# Reading an antibody interface with a DUF86 protein, swap by swap

The target is a bacterial DUF86 domain-containing protein. Its site is mostly helical, mixing hydrophobic side chains with charged ones and a few loop residues.

Target sequence: MSKHRDEKHYLSDILESIEAIEIYLEKISYEEFINDRKTYSATIRELEVIGEAVSKISDEIKAKYQDVLWQPIKDFRNKIVHEYFGIDYKMVWDIVKNELPILNSQISNIINDIV

The starting antibody Fv: VH: EVQLVESGGGLVQPGGSLRLSCAASGFDFSRSKMNWVRQAPGKGLEWVGEIESEDGEYTTHYAESVKGRFTISRDDSKNSLYLQMNSLKTEDTAVYYCARFGFSFFVPPDSPEFRMPWGQGTTVTVSS VL: DIVMTQTPLSLSVTPGQPASISCKSSQSLLYPLGKTLLNWVLQKPGQSPQRLIYEASNRASGVPDRFSGSGSGTDFTLKISRVEAEDVGVYYCMQILDLPTFGQGTKLEIK

Predicted structure:
């Protein structure tokens, strides 16, 4: 009961951060994105939050749902923390535009399975 | 299933024009950067050009050998990629493929969304 | 443009024997988070190209484990531990770090 409730909370945090990024980037082109430090920084922060939530998800869940690349998500958070200036705009853009919608679906399915 | 289907190839004289089409299905075409690649008879693969998605403002890039003669465009509402070829030369004779190249960080690169599909190709022959 | 150089350009191999193909890039293909944006592509006779290896060392779905990729930076190798008749075709290395470019191709034939 409480363990599943804690997992659901961390999974929901991931979904909330994905939605926040979607809102930040609504009707924004790549060129606008790279010229807007406020939007770029907010997006990076949300990706960090996603990685932090991933770090708190149990190994049991991660082993069951291996179509999610849990370690790469955590590794990206570690890169933000330790090598911020090694993160480029194109990398961030590709992740948020092309991969987060898929991750959103994957995480939603996990939440539905553990309820 | 992920599919790319090229069409519009044929025989054309030097200096002529031809328009190729590529119909896409099974992935999110509107978010995908798309490519044209060609292969002259008995030769290797040669990248022709690319077009970004709407988020990349449909920016195009071309191989030097085709710059100024070829134009790539797309219609996201029809999931279609186009190659307009003008001022054709005999060295443009090739099989033309459309392709999506990509990689990913959080999703397996072999997933349907990031797989590197190639079409079956359409043949262009430029000959007198 | 990133230049990709393959050697050899042609191989003739007895079935069951190993094969090895080298690919060198004019600059590093390393991208952040440990990604090396080097693919190996096989074009079998009369077919479209298809991906064998992505990110230098990962087999694409359905590719037999006798195929392996290795290397980093600028030097890459594709190995086939035991060549089979169905492996005939032309092998290309290609990079997608910048505007895509291909090696010249290596034609594999059976003796």
């Amino acid at each position: 009961m409480s363990k599943h409730r804690d997992e659901k909370h961390y999974l929901s945090d991931i979904l909330e951060s994905i939605e926040a990024i979607e809102i930040y980037l609504e009707k924004i082109s790549y060129e606008e994105f790279i010229n807007d430090r406020k939007t770029y920084s907010a997006t990076i922060r949300e990706l960090e939050v996603i990685g932090e939530a991933v770090s708190k998800i149990s190994d049991e869940i991660k082993a069951k749902y291996q179509d999610v690349l849990w370690q790469p998500i955590k590794d990206f958070r570690n890169k933000i923390v330790h090598e911020y200036f090694g993160i480029d705009y194109k990398m961030v853009w590709d992740i948020v535009k092309n991969e987060l919608p898929i991750l959103n679906s994957q995480i939603s399915n996990i939440i539905n399975d553990i309820v | 299933e992920v599919q790319l289907v090229e069409s519009g190839g044929g025989l054309v004289q030097p200096g002529g024009s031809l328009r190729l089409s590529c119909a896409a299905s099974g992935f999110d075409f509107s978010r995908s950067k798309m490519n044209w690649v060609r292969q002259a008879p008995g030769k290797g693969l040669e990248w022709v050009g690319e077009i970004e998605s709407e988020d990349g403002e449909y920016t195009t890039h071309y191989a030097e050998s085709v710059k100024g003669r070829f134009t790539i465009s797309r219609d996201d509402s029809k999931n279609s990629l186009y190659l307009q070829m003008n001022s054709l030369k005999t060295e443009d004779t090739a099989v033309y493929y459309c392709a999506r190249f990509g990689f990913s960080f959080f999703v397996p690169p072999d997933s349907p969304e990031f797989r590197m599909p190639w079409g079956q190709g359409t043949t262009v022959t430029v000959s007198s | 443009d990133i230049v990709m150089t393959q050697t050899p350009l042609s191989l003739s191999v007895t079935p069951g024997q190993p094969a090895s193909i080298s690919c060198k890039s004019s600059q590093s293909l390393l991208y952040p988070l440990g990604k090396t944006l080097l693919n190996w592509v096989l074009q079998k006779p009369g077919q479209s190209p298809q991906r064998l290896i992505y990110e230098a060392s990962n087999r694409a779905s359905g590719v037999p484990d006798r195929f392996s990729g290795s290397g980093s930076g600028t030097d890459f190798t594709l190995k086939i531990s035991r060549v089979e008749a169905e492996d005939v075709g032309v092998y290309y290395c290609m990079q997608i770090l910048d505007l895509p470019t291909f090696g010249q191709g290596t034609k594999l034939e059976i003796k």

All structures and binding outcomes here are computational estimates, and none has been measured. Numbering is sequential along each chain. Binder residues carry VH or VL, and unprefixed residues are the target's. Each mutant is compared with the parent, the best design so far.

## VH R to E at position 31

VH R31 grazes K97, N98 and P101. True or false: glutamate here is expected to favor binding?

Prediction: False; it strongly disfavors binding.

No reliable pose emerges, and the light original contacts do not explain so large a loss.

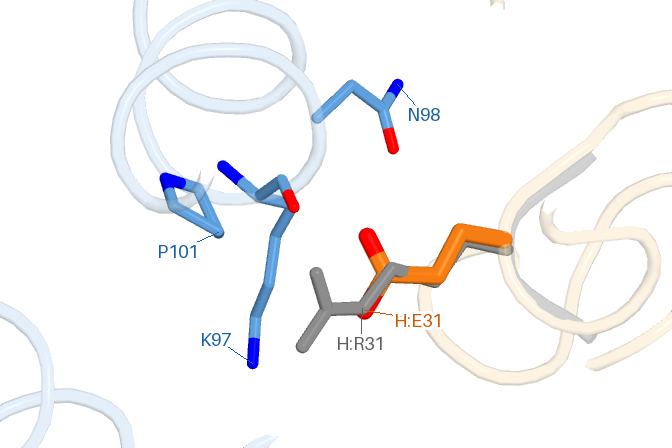
VH R to E at position 31, overlaid on the parent's pose, with the old side chain gray, the new one orange and target K97, N98 and P101 blue. The close-ups each come from a single predicted structure, whose polar contacts are dashed; only those that persist from model to model count as bonds in the text.

## VH G to P at position 56 and S to T at 104; VL L to V at 33

VH G56 has no lasting contact, VH S104 brushes E99, and VL L33 rests against F76 and K79. Do these swaps give better predicted affinity?

Prediction: No, far poorer affinity.

The mutant cannot be placed with confidence, and no single swap can be blamed.

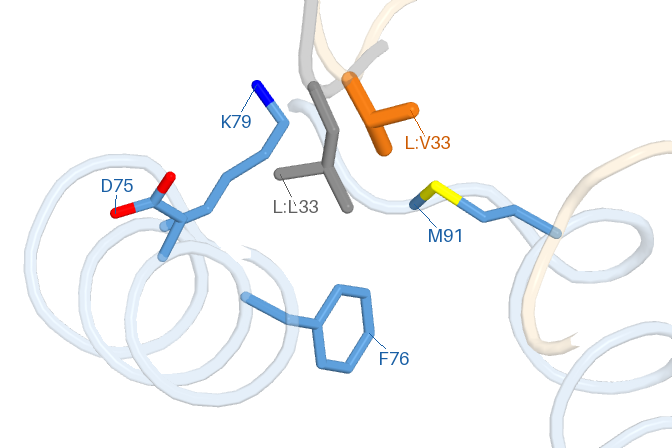
VL L to V at position 33, overlaid on the parent's pose near D75, F76, K79 and M91.

## VL Y to F at position 31

VL Y31 only skims D88, K90 and M91. Is any binding benefit expected from phenylalanine?

Prediction: None. It is a major liability.

The pose becomes uncertain. Only a hydroxyl is removed, so a polar interaction, perhaps with D88, may matter.

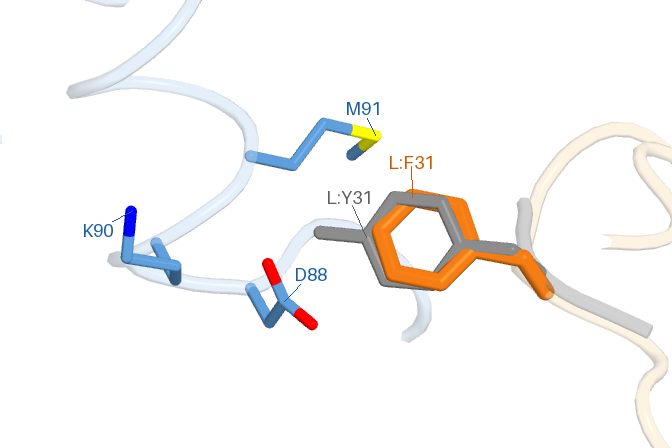
VL Y to F at position 31, overlaid on the parent's pose near D88, K90 and M91.

## VH D to T at position 55, V to A at 107 and F to S at 114

VH D55 touches W93 and salt-bridges K97. VH V107 contacts E99 and I102, and VH F114 lies against N98 and E99. Is this mutant predicted to bind more tightly?

Prediction: No, much less tightly.

No dependable complex results. Shrinking two hydrophobic side chains could cost packing, but the three effects are inseparable.

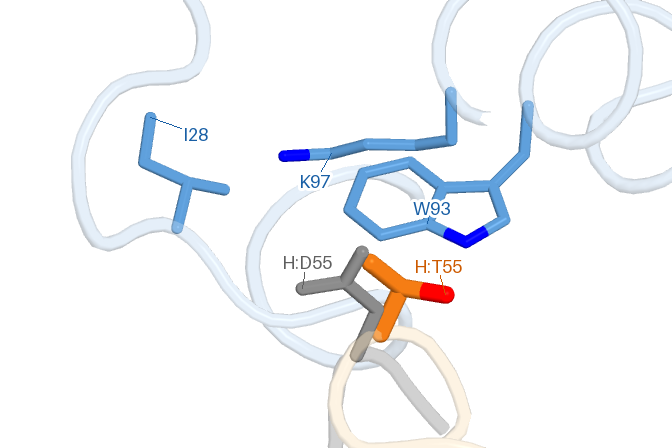
VH D to T at position 55, overlaid on the parent's pose near I28, W93 and K97.

## VH F to Y at position 105, F to I at 106 and F to R at 114

VH F105 meets M91 and I95, VH F106 nestles among P72, I73, F76, I95 and L100, and VH F114 touches N98 and E99. Do the swaps weaken or strengthen the modelled association?

Prediction: They weaken it greatly.

The binder has no convincing placement. Changing three phenylalanines together probably disrupts the hydrophobic fit.

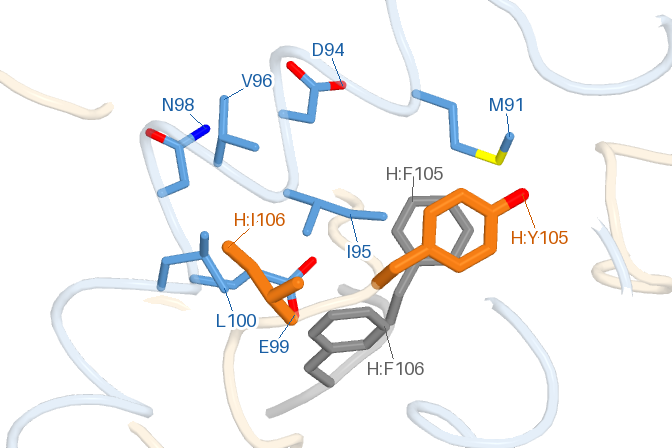
VH F to Y at position 105 and F to I at 106, overlaid on the parent's pose near M91, I95, E99 and L100.

## VL L to I at position 33

VL L33 leans on F76 and K79. How does isoleucine alter the computed interaction?

Prediction: The interaction is diminished.

The pose is unreliable. Isoleucine, like the valine tried earlier, branches close to the backbone, which may fit this surface poorly.

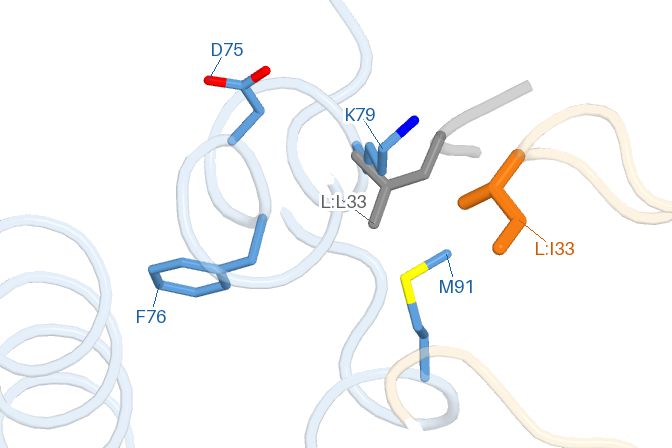
VL L to I at position 33, with D75, F76, K79 and M91.

## VH G to Y at position 56

VH G56 makes no consistent target contact. True or false: tyrosine here is expected to favor binding?

Prediction: True, and strongly. This mutant becomes the parent.

VH Y56 lies against W93 and hydrogen-bonds to D94 and N98, while VH F106 gains a backbone hydrogen bond with L69. Tyrosine probably fills unused space with both a ring and a polar tip.

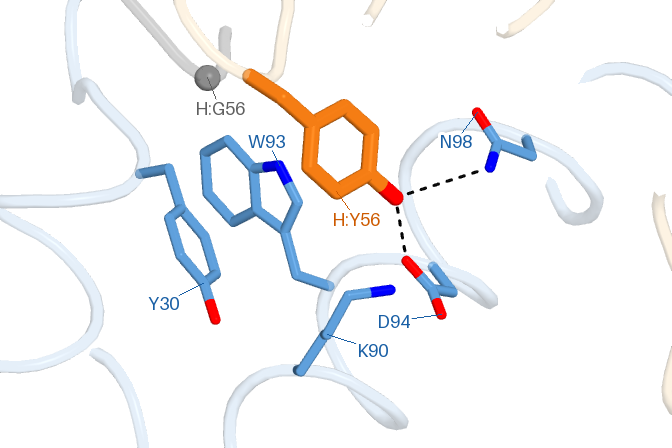
VH G to Y at position 56, with Y30, K90, W93, D94 and N98.

## VH R to D at position 31

VH R31 now hydrogen-bonds to the K97 backbone and touches P101. Does aspartate give better predicted affinity?

Prediction: No, far poorer affinity.

VH D31 merely grazes N98, and the salt bridge from VH D55 to K97 disappears. Both acids fare badly here, suggesting that arginine's reach or positive charge matters.

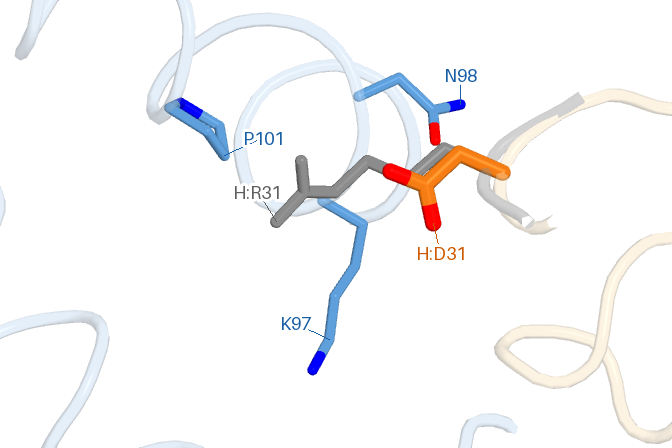
VH R to D at position 31, with K97, N98 and P101.

## VH V to F at position 107

VH V107 contacts I102, and its backbone hydrogen-bonds to E99. Is any binding benefit expected from phenylalanine?

Prediction: No benefit, no harm. The parent stays.

The ring touches V68, E99, I102 and L103, but that backbone bond goes, as does the one from VH R31 to K97. Added packing may simply offset lost hydrogen bonds.

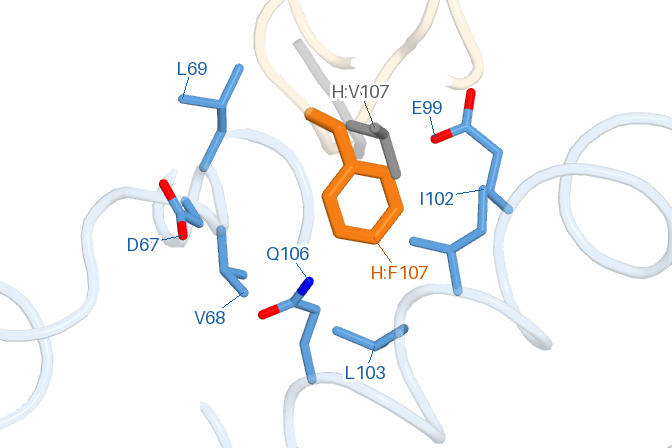
VH V to F at position 107, with V68, E99, I102 and L103.

## VH D to S at position 55

VH D55 salt-bridges K97, and its backbone hydrogen-bonds to W93. Is the serine mutant predicted to bind more tightly?

Prediction: Yes, more tightly. It becomes the parent.

Serine gives up the salt bridge but keeps the W93 bond and K97 contact. VH Y56 gains Y30 and loses its N98 bond. A small neutral neighbor may let that ring settle, though the contacts do not clearly explain the gain.

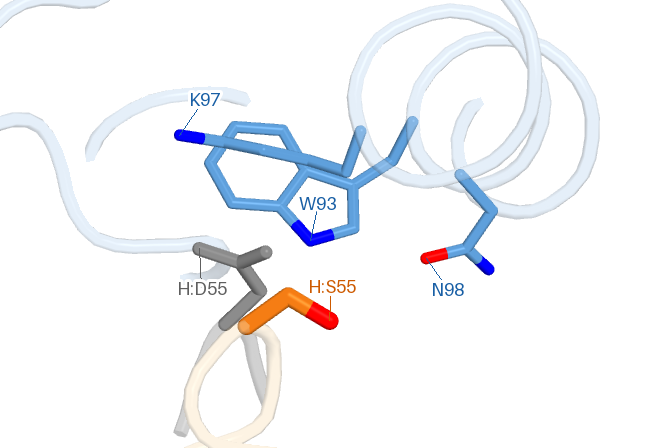
VH D to S at position 55, with W93, K97 and N98.

## VH P to S at position 109

VH P109 has no regular target partner. Does serine weaken or strengthen the modelled association?

Prediction: It does neither, so the parent stays.

Serine finds no partner either, which may explain the tolerance, although VH P108 loses touch with D67.

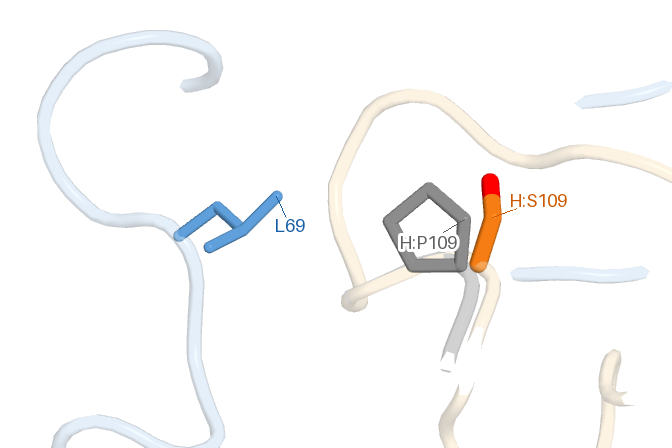
VH P to S at position 109, with L69.

## VH F to E at position 114

VH F114 rests on N98, E99 and I102. How does glutamate alter the computed interaction?

Prediction: The interaction is sharply diminished.

No trustworthy pose remains. Glutamate likely sacrifices packing against I102 while bringing a repelling charge beside E99.

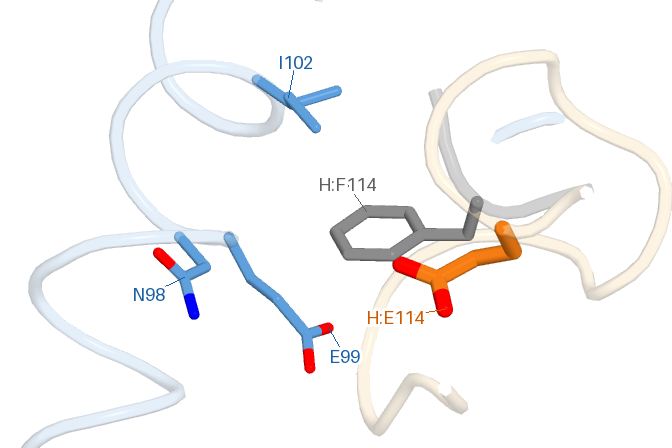
VH F to E at position 114, with N98, E99 and I102.

## VH S to G at position 104, P to K at 108 and P to S at 109

VH S104 touches E99, VH P108 meets D67 and L69, and VH P109 has no stable contact. True or false: these swaps are expected to favor binding?

Prediction: True. All three pass into the new parent.

VH K108 keeps both contacts and adds a backbone-to-backbone hydrogen bond with D67. VH G104 only brushes L69 and E99, and VH S109 remains unengaged. The new bond may help, but this mutant alone cannot assign credit.

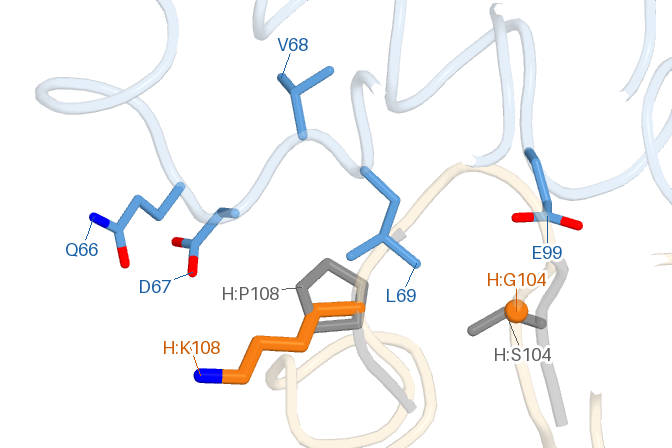
VH P to K at position 108 and S to G at 104, with Q66, D67, V68, L69 and E99.

## VH K to P at position 108

VH K108 lies against D67 and L69 and shares a backbone bond with D67. Does restoring proline give better predicted affinity?

Prediction: No, far poorer affinity.

Proline retains only the L69 contact. This lone swap shows that the position matters in this parent, probably because proline has no backbone NH to donate. Lysine's charge need not be the reason.

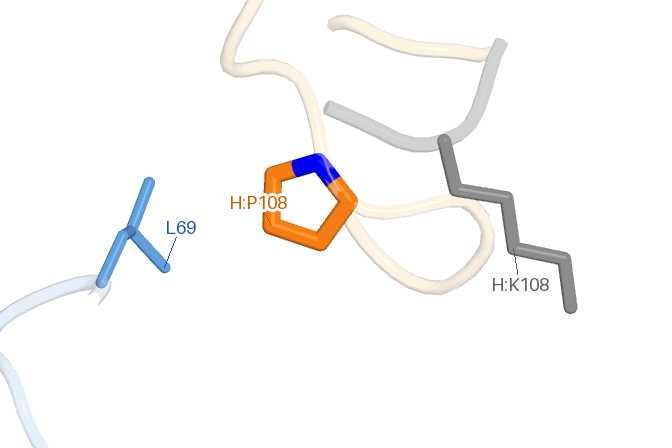
VH K to P at position 108 near L69, with the parent overlaid on the mutant's pose.

## VH E to G at position 52

VH E52 makes no persistent target contact. Is any binding benefit expected from glycine?

Prediction: No benefit, no harm. The parent stays.

Glycine is equally unengaged. Shifts elsewhere may cancel: VH Y56 loses packing against Y30, K90 and D94 but regains its N98 bond, and VH V107 reaches L103.

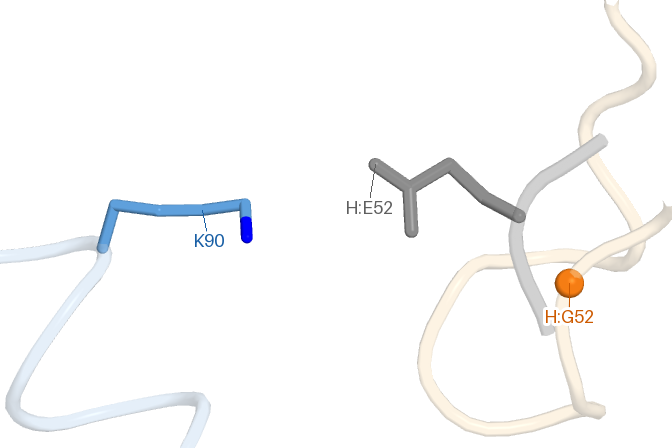
VH E to G at position 52, with K90.

## VH F to M at position 106

VH F106 sits among I73, F76, I95 and L100, its backbone bonded to L69 and E99. Is the methionine mutant predicted to bind more tightly?

Prediction: No, less tightly.

Methionine preserves both bonds and most of the packing but misses L100. A flexible chain probably fills this pocket less completely than a ring.

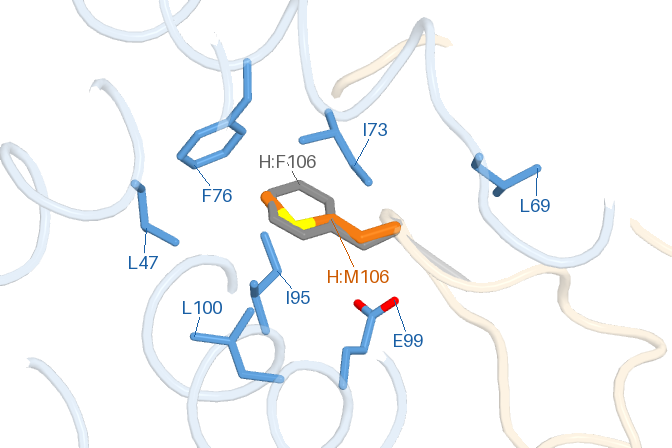
VH F to M at position 106, with L69, I73, F76, I95, E99 and L100.

## VH S to R at position 55; VL Y to N at 31 and P to K at 32

VH S55 touches K97 and bonds through its backbone to W93. VL Y31 hydrogen-bonds to D88, and VL P32 rests on M91. Do the swaps weaken or strengthen the modelled association?

Prediction: They weaken it greatly.

VH R55 keeps only K97, VL N31 loses steady contact, and VL K32 just skims D88 and M91. VH Y56 also sheds packing. Positive charge beside K97 and the loosened VL contacts could each contribute.

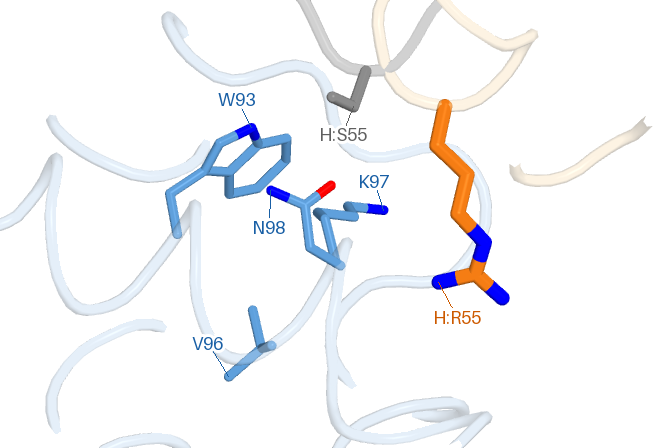
VH S to R at position 55, with W93, V96, K97 and N98.

## The resulting design

The best design overall carries five VH swaps: D to S at position 55, G to Y at 56, S to G at 104, P to K at 108 and P to S at 109. It is predicted to bind far better than the start, with a confidently modelled interface.

Its sequences: VH: EVQLVESGGGLVQPGGSLRLSCAASGFDFSRSKMNWVRQAPGKGLEWVGEIESESYEYTTHYAESVKGRFTISRDDSKNSLYLQMNSLKTEDTAVYYCARFGFGFFVKSDSPEFRMPWGQGTTVTVSS VL: DIVMTQTPLSLSVTPGQPASISCKSSQSLLYPLGKTLLNWVLQKPGQSPQRLIYEASNRASGVPDRFSGSGSGTDFTLKISRVEAEDVGVYYCMQILDLPTFGQGTKLEIK

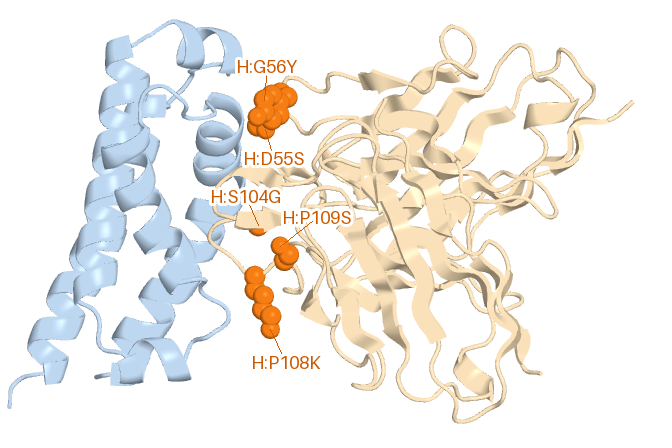
The whole final complex, with the target pale blue, the binder pale orange and side chains that differ from the start as orange spheres.

## What this target wants

The predictions favor a hydrophobic third VH loop held by backbone hydrogen bonds to D67, L69 and E99. VH F106 fills the pocket of I73, F76, I95 and L100, while VH F105 covers M91 and I95, and VH F114 covers E99 and I102. VH position 108 appears to need a backbone NH, which lysine supplies. VH position 107 accepts valine or phenylalanine, and VH positions 52 and 109 tolerate the swaps tried.

Around that core, the predictions favor VH Y56 against W93 and D94, a small neutral VH S55, and VH R31 near P101. On the other chain, they favor the hydroxyl of VL Y31 near D88 and VL L33 against F76.

They disfavor acids at VH position 31, methionine at VH 106, proline at VH 108 in the final loop, glutamate at VH 114, phenylalanine at VL 31 and isoleucine at VL 33.